# Fitting an antibody Fv to a polar oxidoreductase surface

A surface rich in charges, amides and exposed backbone poses an awkward chemical problem: each polar group that a binder buries gives up water and needs a well-placed partner in return. This site, on a Gfo/Idh/MocA family oxidoreductase from Thomasclavelia, spread such groups over helices, strands and loops, among a few aromatic and nonpolar side chains. Every verdict on binding, like every structure, came from a prediction of the interface rather than a measurement.

Target sequence: MFRYGILSTASIIDRFIAGIRESQDSYVQAIASRNLETAKKAAKRLNIENYYCSYGELLCANNIDIVYIPTINSQHYENCKKALKHHKHVIVEKTFALTVLEAKELFTLAKKIIVF

Starting Fv: VH: DVQLQESGPSLVKPSQTLSLTCSVTGDSISDWPWSWIRKFPGNRLEYMGYVTESGNTYYNPSLKSRISITRDTSKNQYYLDLNSVTTEDTATYYCANGSLAYWGQGTLVTVSA VL: DIVLTQSPATLSVTPGNSVSLSCRASQSIRSNLHWYQQKSHESPRLLIKAASQRLSGIPSRFSGSGSGTDFTLSINSVETEDFGMYFCQQDRKRPPTFGGGTKLEIK

Structure prediction before any mutation:
């Protein structure tokens, strides 16, 4: 059973979560936002058991195998790097706004990044 | 390599506040959540709580009215305060990272008159 | 709180023999169970996460199995360095909770 962590409450996550739930081998373990009330509301709306008010809580958790980051911008680059350092698999949306240096650093840290 | 070390008094009187420090090296406490756990005589482990990288806390409901976890990012330290202790708070106290993969060596705190 | 019950409380074994340690949860925790070793005067060491995922550097004689409420840590051909306390821990729901432990000792 692969356990997914959702790093954002953006509406784009709904389709991704529906895809996870069609799977026989995966489920959504947790969702995180930088705001507790936002994370709680998203968790309730999406029927997700656990919610966190910091990305660090989700990224360091032993109960998460794969982290979904729905948008990549310079602020999310650090969260992707942190997830890879904690040996999580990372799934990111295909739209990147990274510098050449940031891209090189992520590639050096990871044997595997899955981009949609 | 992340290393954690507990420090503080080994003896505390009943009704006082138990105060411990965890010193972290090899990582910044501003980047991750950090935890406190204790082990009672008889080998029972209890998860006490954590402080997040943004300063928010989670406390075990069994301790919520008595526990406070704080930090000082300039010293790379975080702290446990446990108020109104009794002899039942005698335990070995551990600090640990958020994933409970790295633990300090533990410090025995005895609550005795 | 989710209660984890470990059995037996003490397990005596001759080095070279194999053992199994049990952890039972009071409600389903799926695969959110982790195994720790704690030797005398040491801090807990994470051996196995997610019921069966052995951490890097942990000898292959350690294996975990189970899901839901019943979990097993197996040690194939016990070595003298394996003696000590073993704890299970769940993190499906907060607060995280630990089992009461199994002491593995020389027979």

Numbering runs sequentially along each chain, without an antibody numbering scheme.

## 1. Heavy-chain Y50D

Y50D underperformed the starting design in silico and was dropped. The CDR-H2 tyrosine had hydrogen-bonded to and packed against E57 in a target helix, whereas the aspartate variant could not be placed reliably. A shorter, negative side chain facing a glutamate probably cost packing and added repulsion.

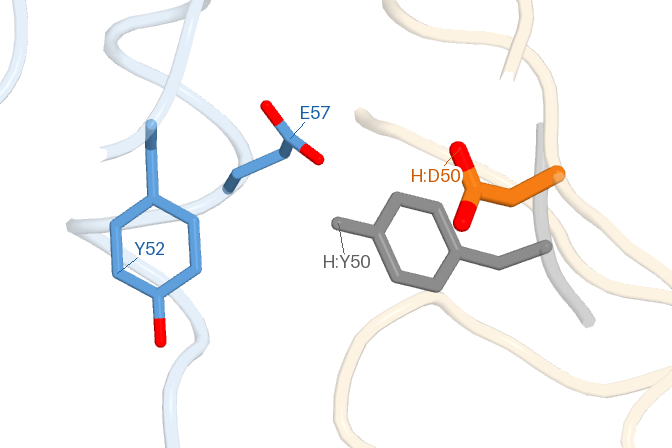
Heavy-chain Y50D, with the old side chain in gray, the new one in orange, and target Y52 and E57 in blue. Throughout, dashed lines are the polar contacts of just the one model drawn; the text follows the consensus of the predictions, so the two can differ.

## 2. Heavy-chain S54Q

Predicted binding improved with S54Q, which became the running best. The CDR-H2 serine had only grazed target S54. Glutamine packed against target R34 and S54 and hydrogen-bonded to the R34 side chain and the backbones of R34 and C53, so its extra length apparently brought these loops within reach. Heavy-chain W32 also gained contact with target L59.

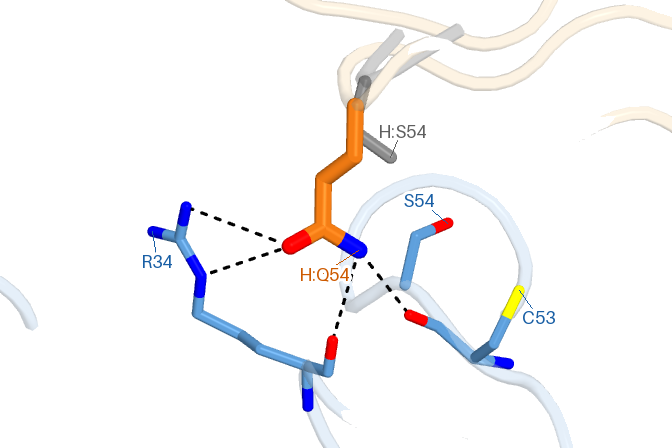
Heavy-chain S54Q with target R34, C53 and S54.

## 3. Heavy-chain Y50H

Y50H outperformed the running best in silico and was carried forward alongside S54Q. Histidine kept both the hydrogen bond and the packing with target E57. Elsewhere, light-chain R94 settled against target Y52, while heavy-chain Q54 lost its bonds to the target's R34 side chain and C53 backbone. Unlike aspartate, the smaller ring could still donate to E57, and it may have left its neighbors more room.

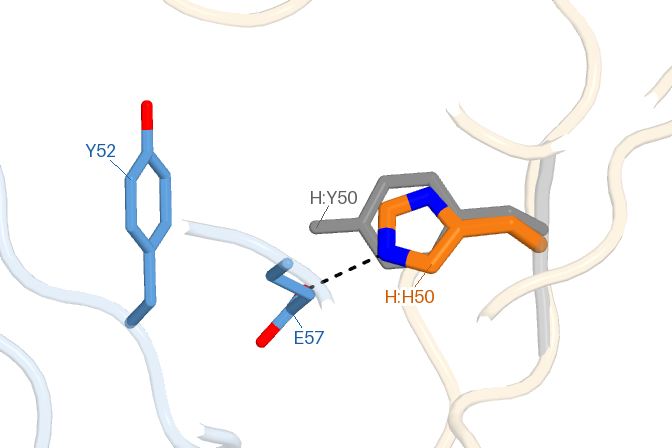
Heavy-chain Y50H beside target Y52 and E57.

## 4. Heavy-chain T52N

T52N reduced predicted binding, so threonine stayed in CDR-H2. Asparagine preserved the packing against target S54 and E57 and added a hydrogen bond to E57, and heavy-chain D31 gained packing with target K82. However, heavy-chain N56 lost target C53, and light-chain D91 lost its packing and backbone hydrogen bond with target N63. Those losses apparently outweighed the gains.

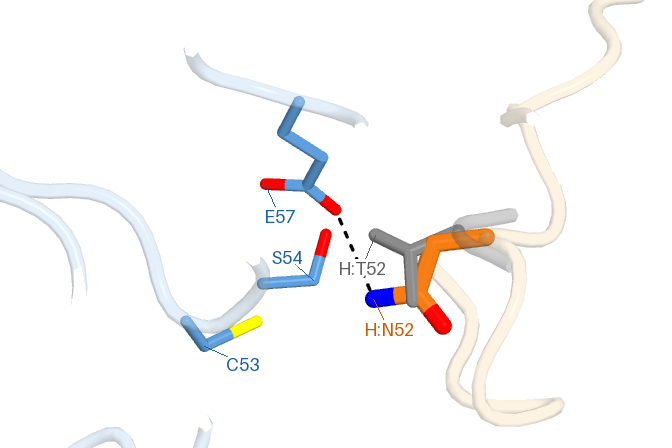
Heavy-chain T52N with target C53, S54 and E57.

## 5. Heavy-chain E53L

Predicted binding fell sharply with E53L, and it was discarded. This CDR-H2 glutamate had hydrogen-bonded to target S54 and the backbone of Y55 and G56, where a helix begins. Carboxylates suit the free NH groups at the start of a helix. Leucine cannot satisfy them, which may explain why no dependable pose emerged.

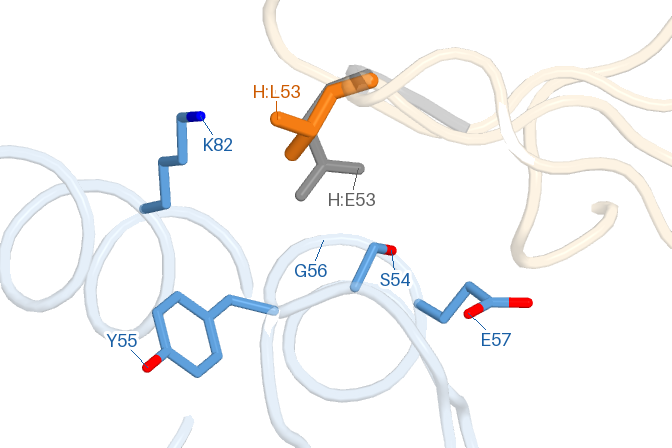
Heavy-chain E53L laid onto the earlier design's pose, with target S54, Y55, G56, E57 and K82.

## 6. Heavy-chain P33G

P33G underperformed by a wide margin in silico and was rejected. The CDR-H1 proline had rested against target G56, E57 and C60; with glycine, the binding geometry was uncertain. Removing the ring probably both took away a compact packing surface and loosened the loop.

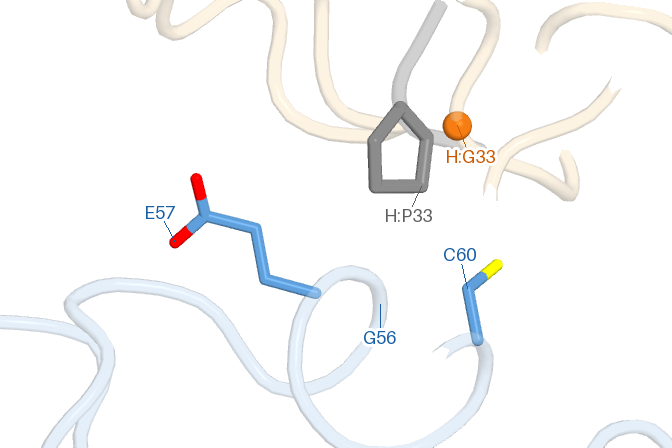
Heavy-chain P33G facing target G56, E57 and C60.

## 7. Heavy-chain S99A/light-chain N32Y

Together, S99A/N32Y reduced predicted binding, and neither was kept. In CDR-H3, alanine retained serine's packing with target C60 and backbone hydrogen bond to target N62. In CDR-L1, tyrosine traded asparagine's bond to target R3 for bonds to Q29 and N50, and packed against Q29 as well as N63.

Heavy-chain D31 gained packing with target K82, and light-chain R30 a salt bridge with target E49. Meanwhile, heavy-chain H50 lost its packing with target E57, and light-chain D91 both contacts with target N63. The bulky tyrosine may have shifted the interface, but this variant alone could not separate the mutations.

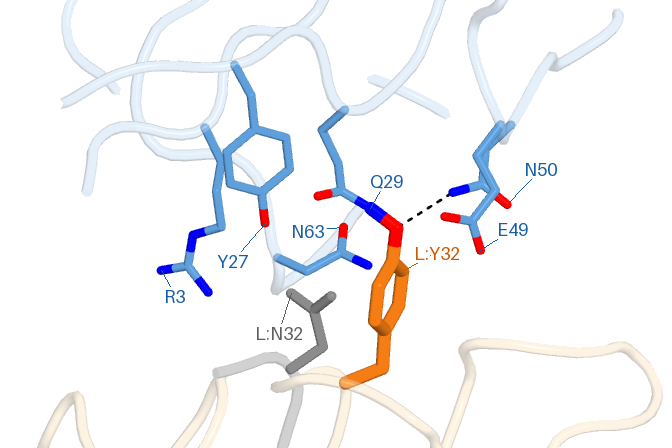
Light-chain N32Y among target R3, Y27, Q29, E49, N50 and N63.

## 8. Heavy-chain T52W

T52W greatly reduced predicted binding and was set aside. Threonine's fit against target S54 and E57 gave way to a complex that could not be modelled confidently. Since asparagine had also underperformed, the position seemed to prefer threonine's compact, branched shape.

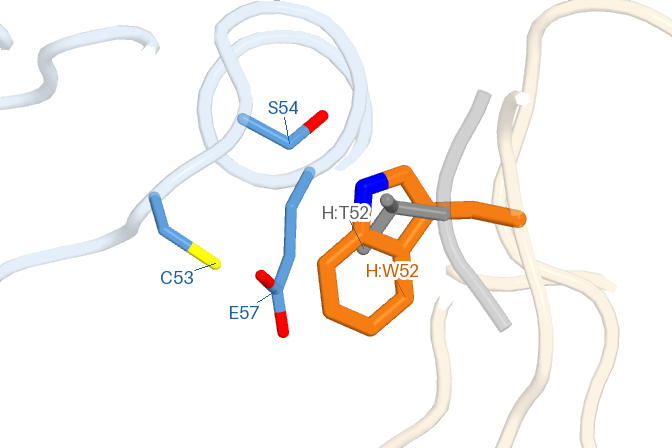
Heavy-chain T52W beside target C53, S54 and E57.

## 9. Heavy-chain P33K

With P33K, predicted binding dropped steeply, so proline remained. No reliable arrangement replaced its contacts with target G56, E57 and C60. Lysine might look like a partner for E57, but this result and the glycine one suggested that proline's shape and rigidity mattered more.

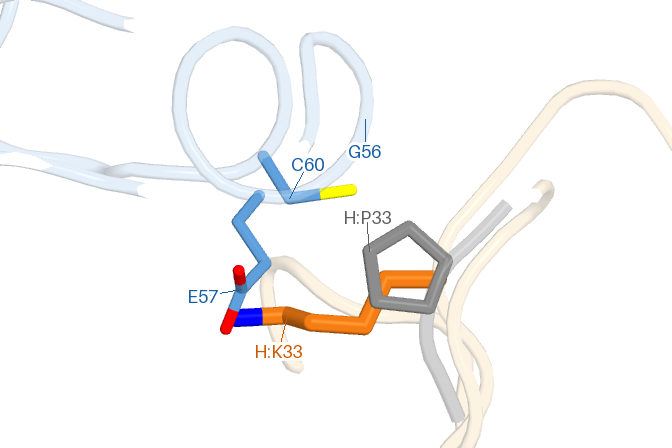
Heavy-chain P33K with target G56, E57 and C60.

## 10. Light-chain R94W

R94W strongly underperformed in silico and was dropped. The CDR-L3 arginine had packed against target Y52 and formed a salt bridge with target E57, while tryptophan held no consistent contact. Heavy-chain W32 and Y58 picked up target G56 and C53, respectively, but heavy-chain N56 lost C53 and light-chain D91 lost packing with target N63. Losing the charge pair was plausibly a major cost.

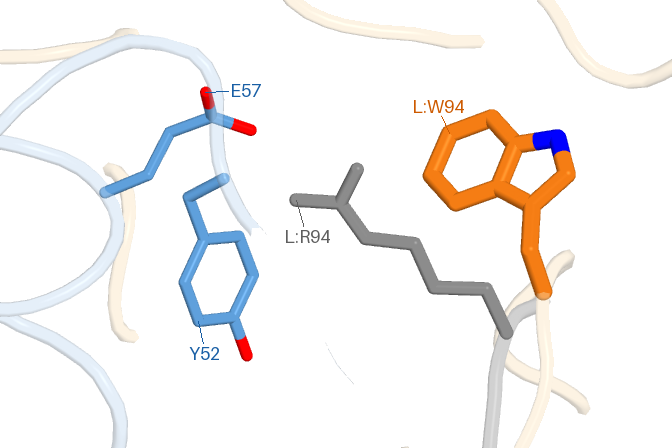
Light-chain R94W with target Y52 and E57.

## 11. Heavy-chain T52Q/light-chain R94K

Predicted binding was far lower for T52Q/R94K, leaving the running best in place. Both original residues had touched target E57, and the variant yielded no trustworthy pose. Glutamine may have been too long, or lysine unable to reproduce arginine's geometry, but their effects could not be separated.

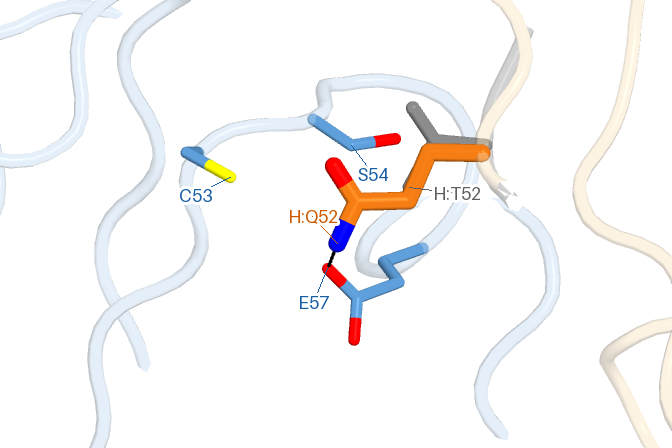
Heavy-chain T52Q near target C53, S54 and E57.

## 12. Heavy-chain S99A

On its own, S99A left predicted binding essentially unchanged and was not adopted. The packing with target C60 and backbone bond to target N62 survived without the hydroxyl, and light-chain N32 added a bond to target Q29. This pointed to light-chain N32Y as the likely liability in variant 7.

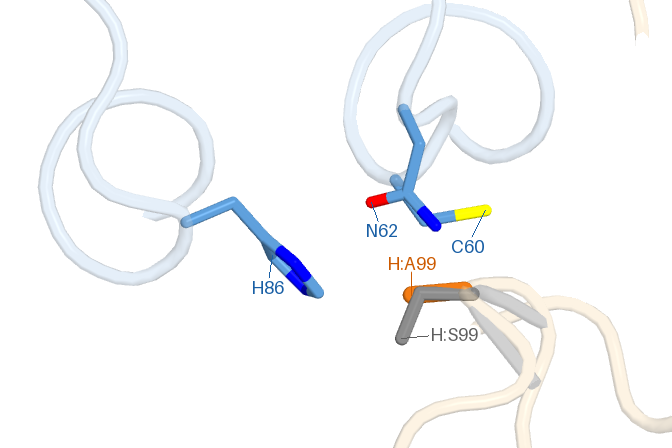
Heavy-chain S99A with target C60, N62 and H86.

## 13. Heavy-chain D31N

D31N roughly matched the running best in silico, and aspartate was retained. Either CDR-H1 residue hydrogen-bonded to target K82 through its own backbone, which probably explained why removing the charge mattered little.

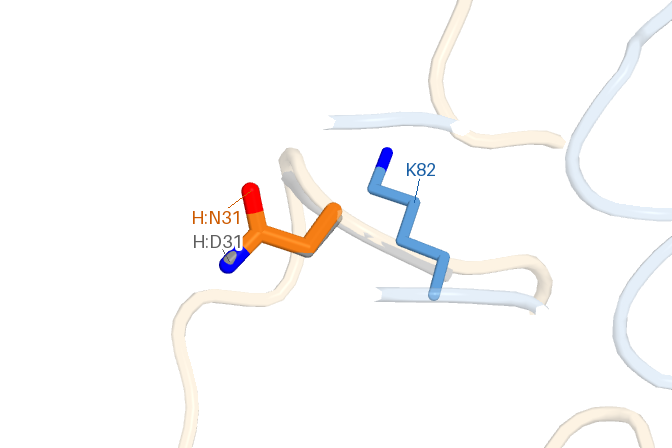
Heavy-chain D31N beside target K82.

## 14. Light-chain K93Y

K93Y lowered predicted binding and was not kept. The CDR-L3 lysine had no persistent target contact, and tyrosine only brushed target E49. Nearby light-chain D91 lost both contacts with target N63, suggesting an indirect effect on the loop's position.

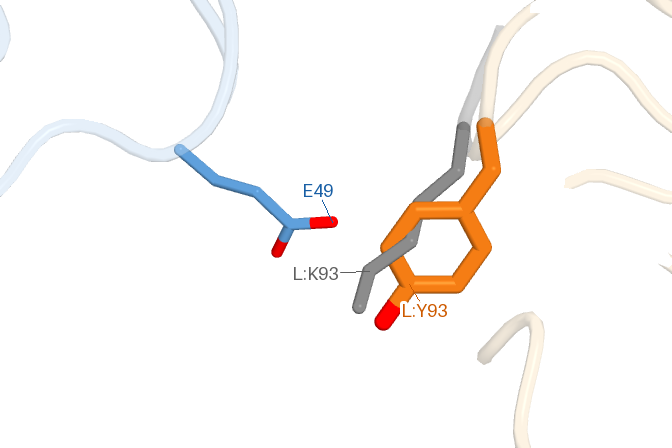
Light-chain K93Y near target E49.

## 15. Light-chain K49S

A large reduction in predicted binding ruled out K49S. Both lysine and serine packed against target N62 from this framework position, although light-chain D91 again let go of target N63. That loss had also accompanied milder setbacks, so the contacts did not explain the size of this one.

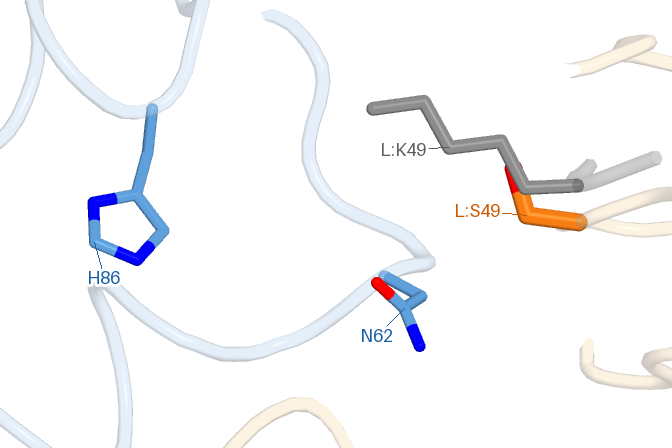
Light-chain K49S with target N62 and H86.

## 16. Light-chain R92N/P96L

R92N/P96L outperformed the running best in silico, and both CDR-L3 mutations were carried forward. Position 92 gave up its salt bridge with target E49, kept its backbone bond to target N50 and added another to target Q29. Light-chain N32 gained bonds to target Y27 and Q29 while losing packing with N63.

The richer hydrogen-bond network may have been worth more than the salt bridge. Neither proline nor leucine at 96 steadily touched the target, but that swap could have reshaped the loop, so the credit belonged to the pair.

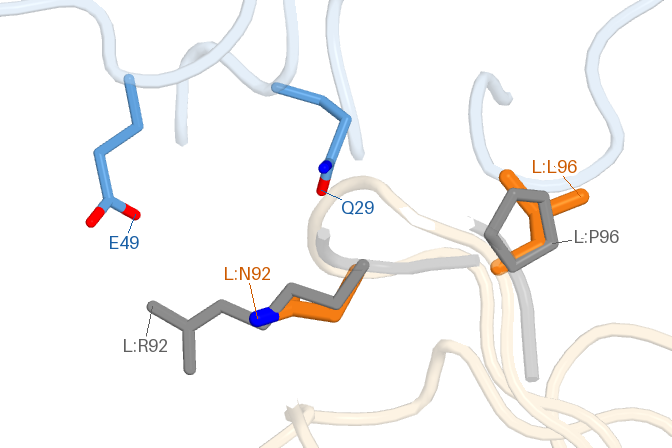
Light-chain R92N/P96L with target Q29 and E49.

## 17. Heavy-chain E53A

Predicted binding was reduced by E53A, so glutamate stayed. Alanine made no lasting contact in place of the bonds to target S54, Y55 and G56. Heavy-chain Q54 also lost its packing with target R34 and S54, though heavy-chain W32 gained target G56. As with leucine, the likely problem was the missing hydrogen-bond acceptor.

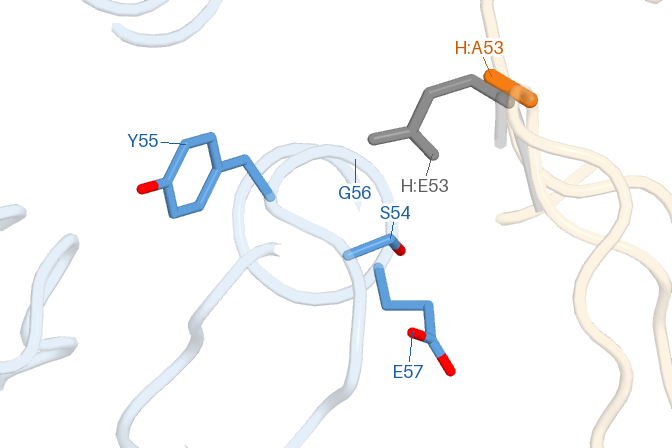
Heavy-chain E53A facing target S54, Y55, G56 and E57.

## 18. Heavy-chain N56G/light-chain D91N

N56G/D91N underperformed in silico and was rejected. Glycine removed the CDR-H2 contact with target C53. Light-chain N91 still packed against target N63 but bonded through its side chain instead of its backbone. Light-chain N32 exchanged its bonds to target R3 and Y27 for bonding and packing with N63, light-chain K49 gained target N62, and heavy-chain Q54 lost target S54. Either mutation could have been responsible.

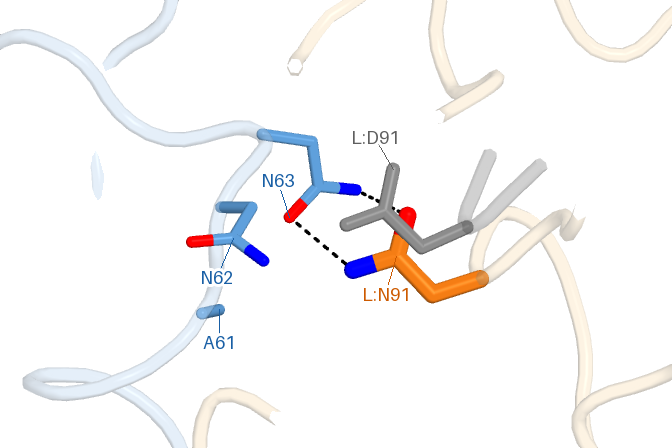
Light-chain D91N with target A61, N62 and N63.

## The final design and what this target wants

The overall best was variant 16, carrying heavy-chain Y50H/S54Q and light-chain R92N/P96L. It far outperformed the starting Fv in silico, with a confidently predicted interface.

Final Fv: VH: DVQLQESGPSLVKPSQTLSLTCSVTGDSISDWPWSWIRKFPGNRLEYMGHVTEQGNTYYNPSLKSRISITRDTSKNQYYLDLNSVTTEDTATYYCANGSLAYWGQGTLVTVSA VL: DIVLTQSPATLSVTPGNSVSLSCRASQSIRSNLHWYQQKSHESPRLLIKAASQRLSGIPSRFSGSGSGTDFTLSINSVETEDFGMYFCQQDNKRPLTFGGGTKLEIK

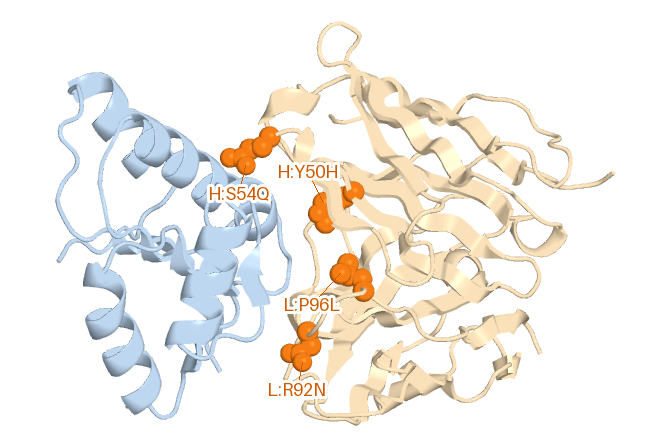
The whole final complex, with the target in pale blue, the binder in pale orange and side chains that differ from the start as orange spheres.

The predictions favored surrounding target E57 with a donor ring at heavy-chain 50, preferably histidine, arginine at light-chain 94, and compact heavy-chain P33 and T52. They also favored a carboxylate at heavy-chain 53 for the start of the target helix and a long polar side chain at heavy-chain 54 to reach target R34. Heavy-chain W32 covered target L59, C60, K82 and H86, although it was never varied.

On the light chain, the preferred arrangement had the small amide of N32 bonded to target R3, Y27 and Q29, with the N92/L96 pair in CDR-L3 and that loop's backbone engaging target Q29, N50 and N63. Framework K49 was best left alone. Heavy-chain 31 and 99, which bonded through their backbones, tolerated conservative changes.

The predictions argued against an acid at heavy-chain 50, larger residues at 52, nonpolar ones at 53 and replacing P33. They also disfavored the aromatics tried at light-chain 32, 93 and 94, and changes that pulled light-chain D91 away from target N63.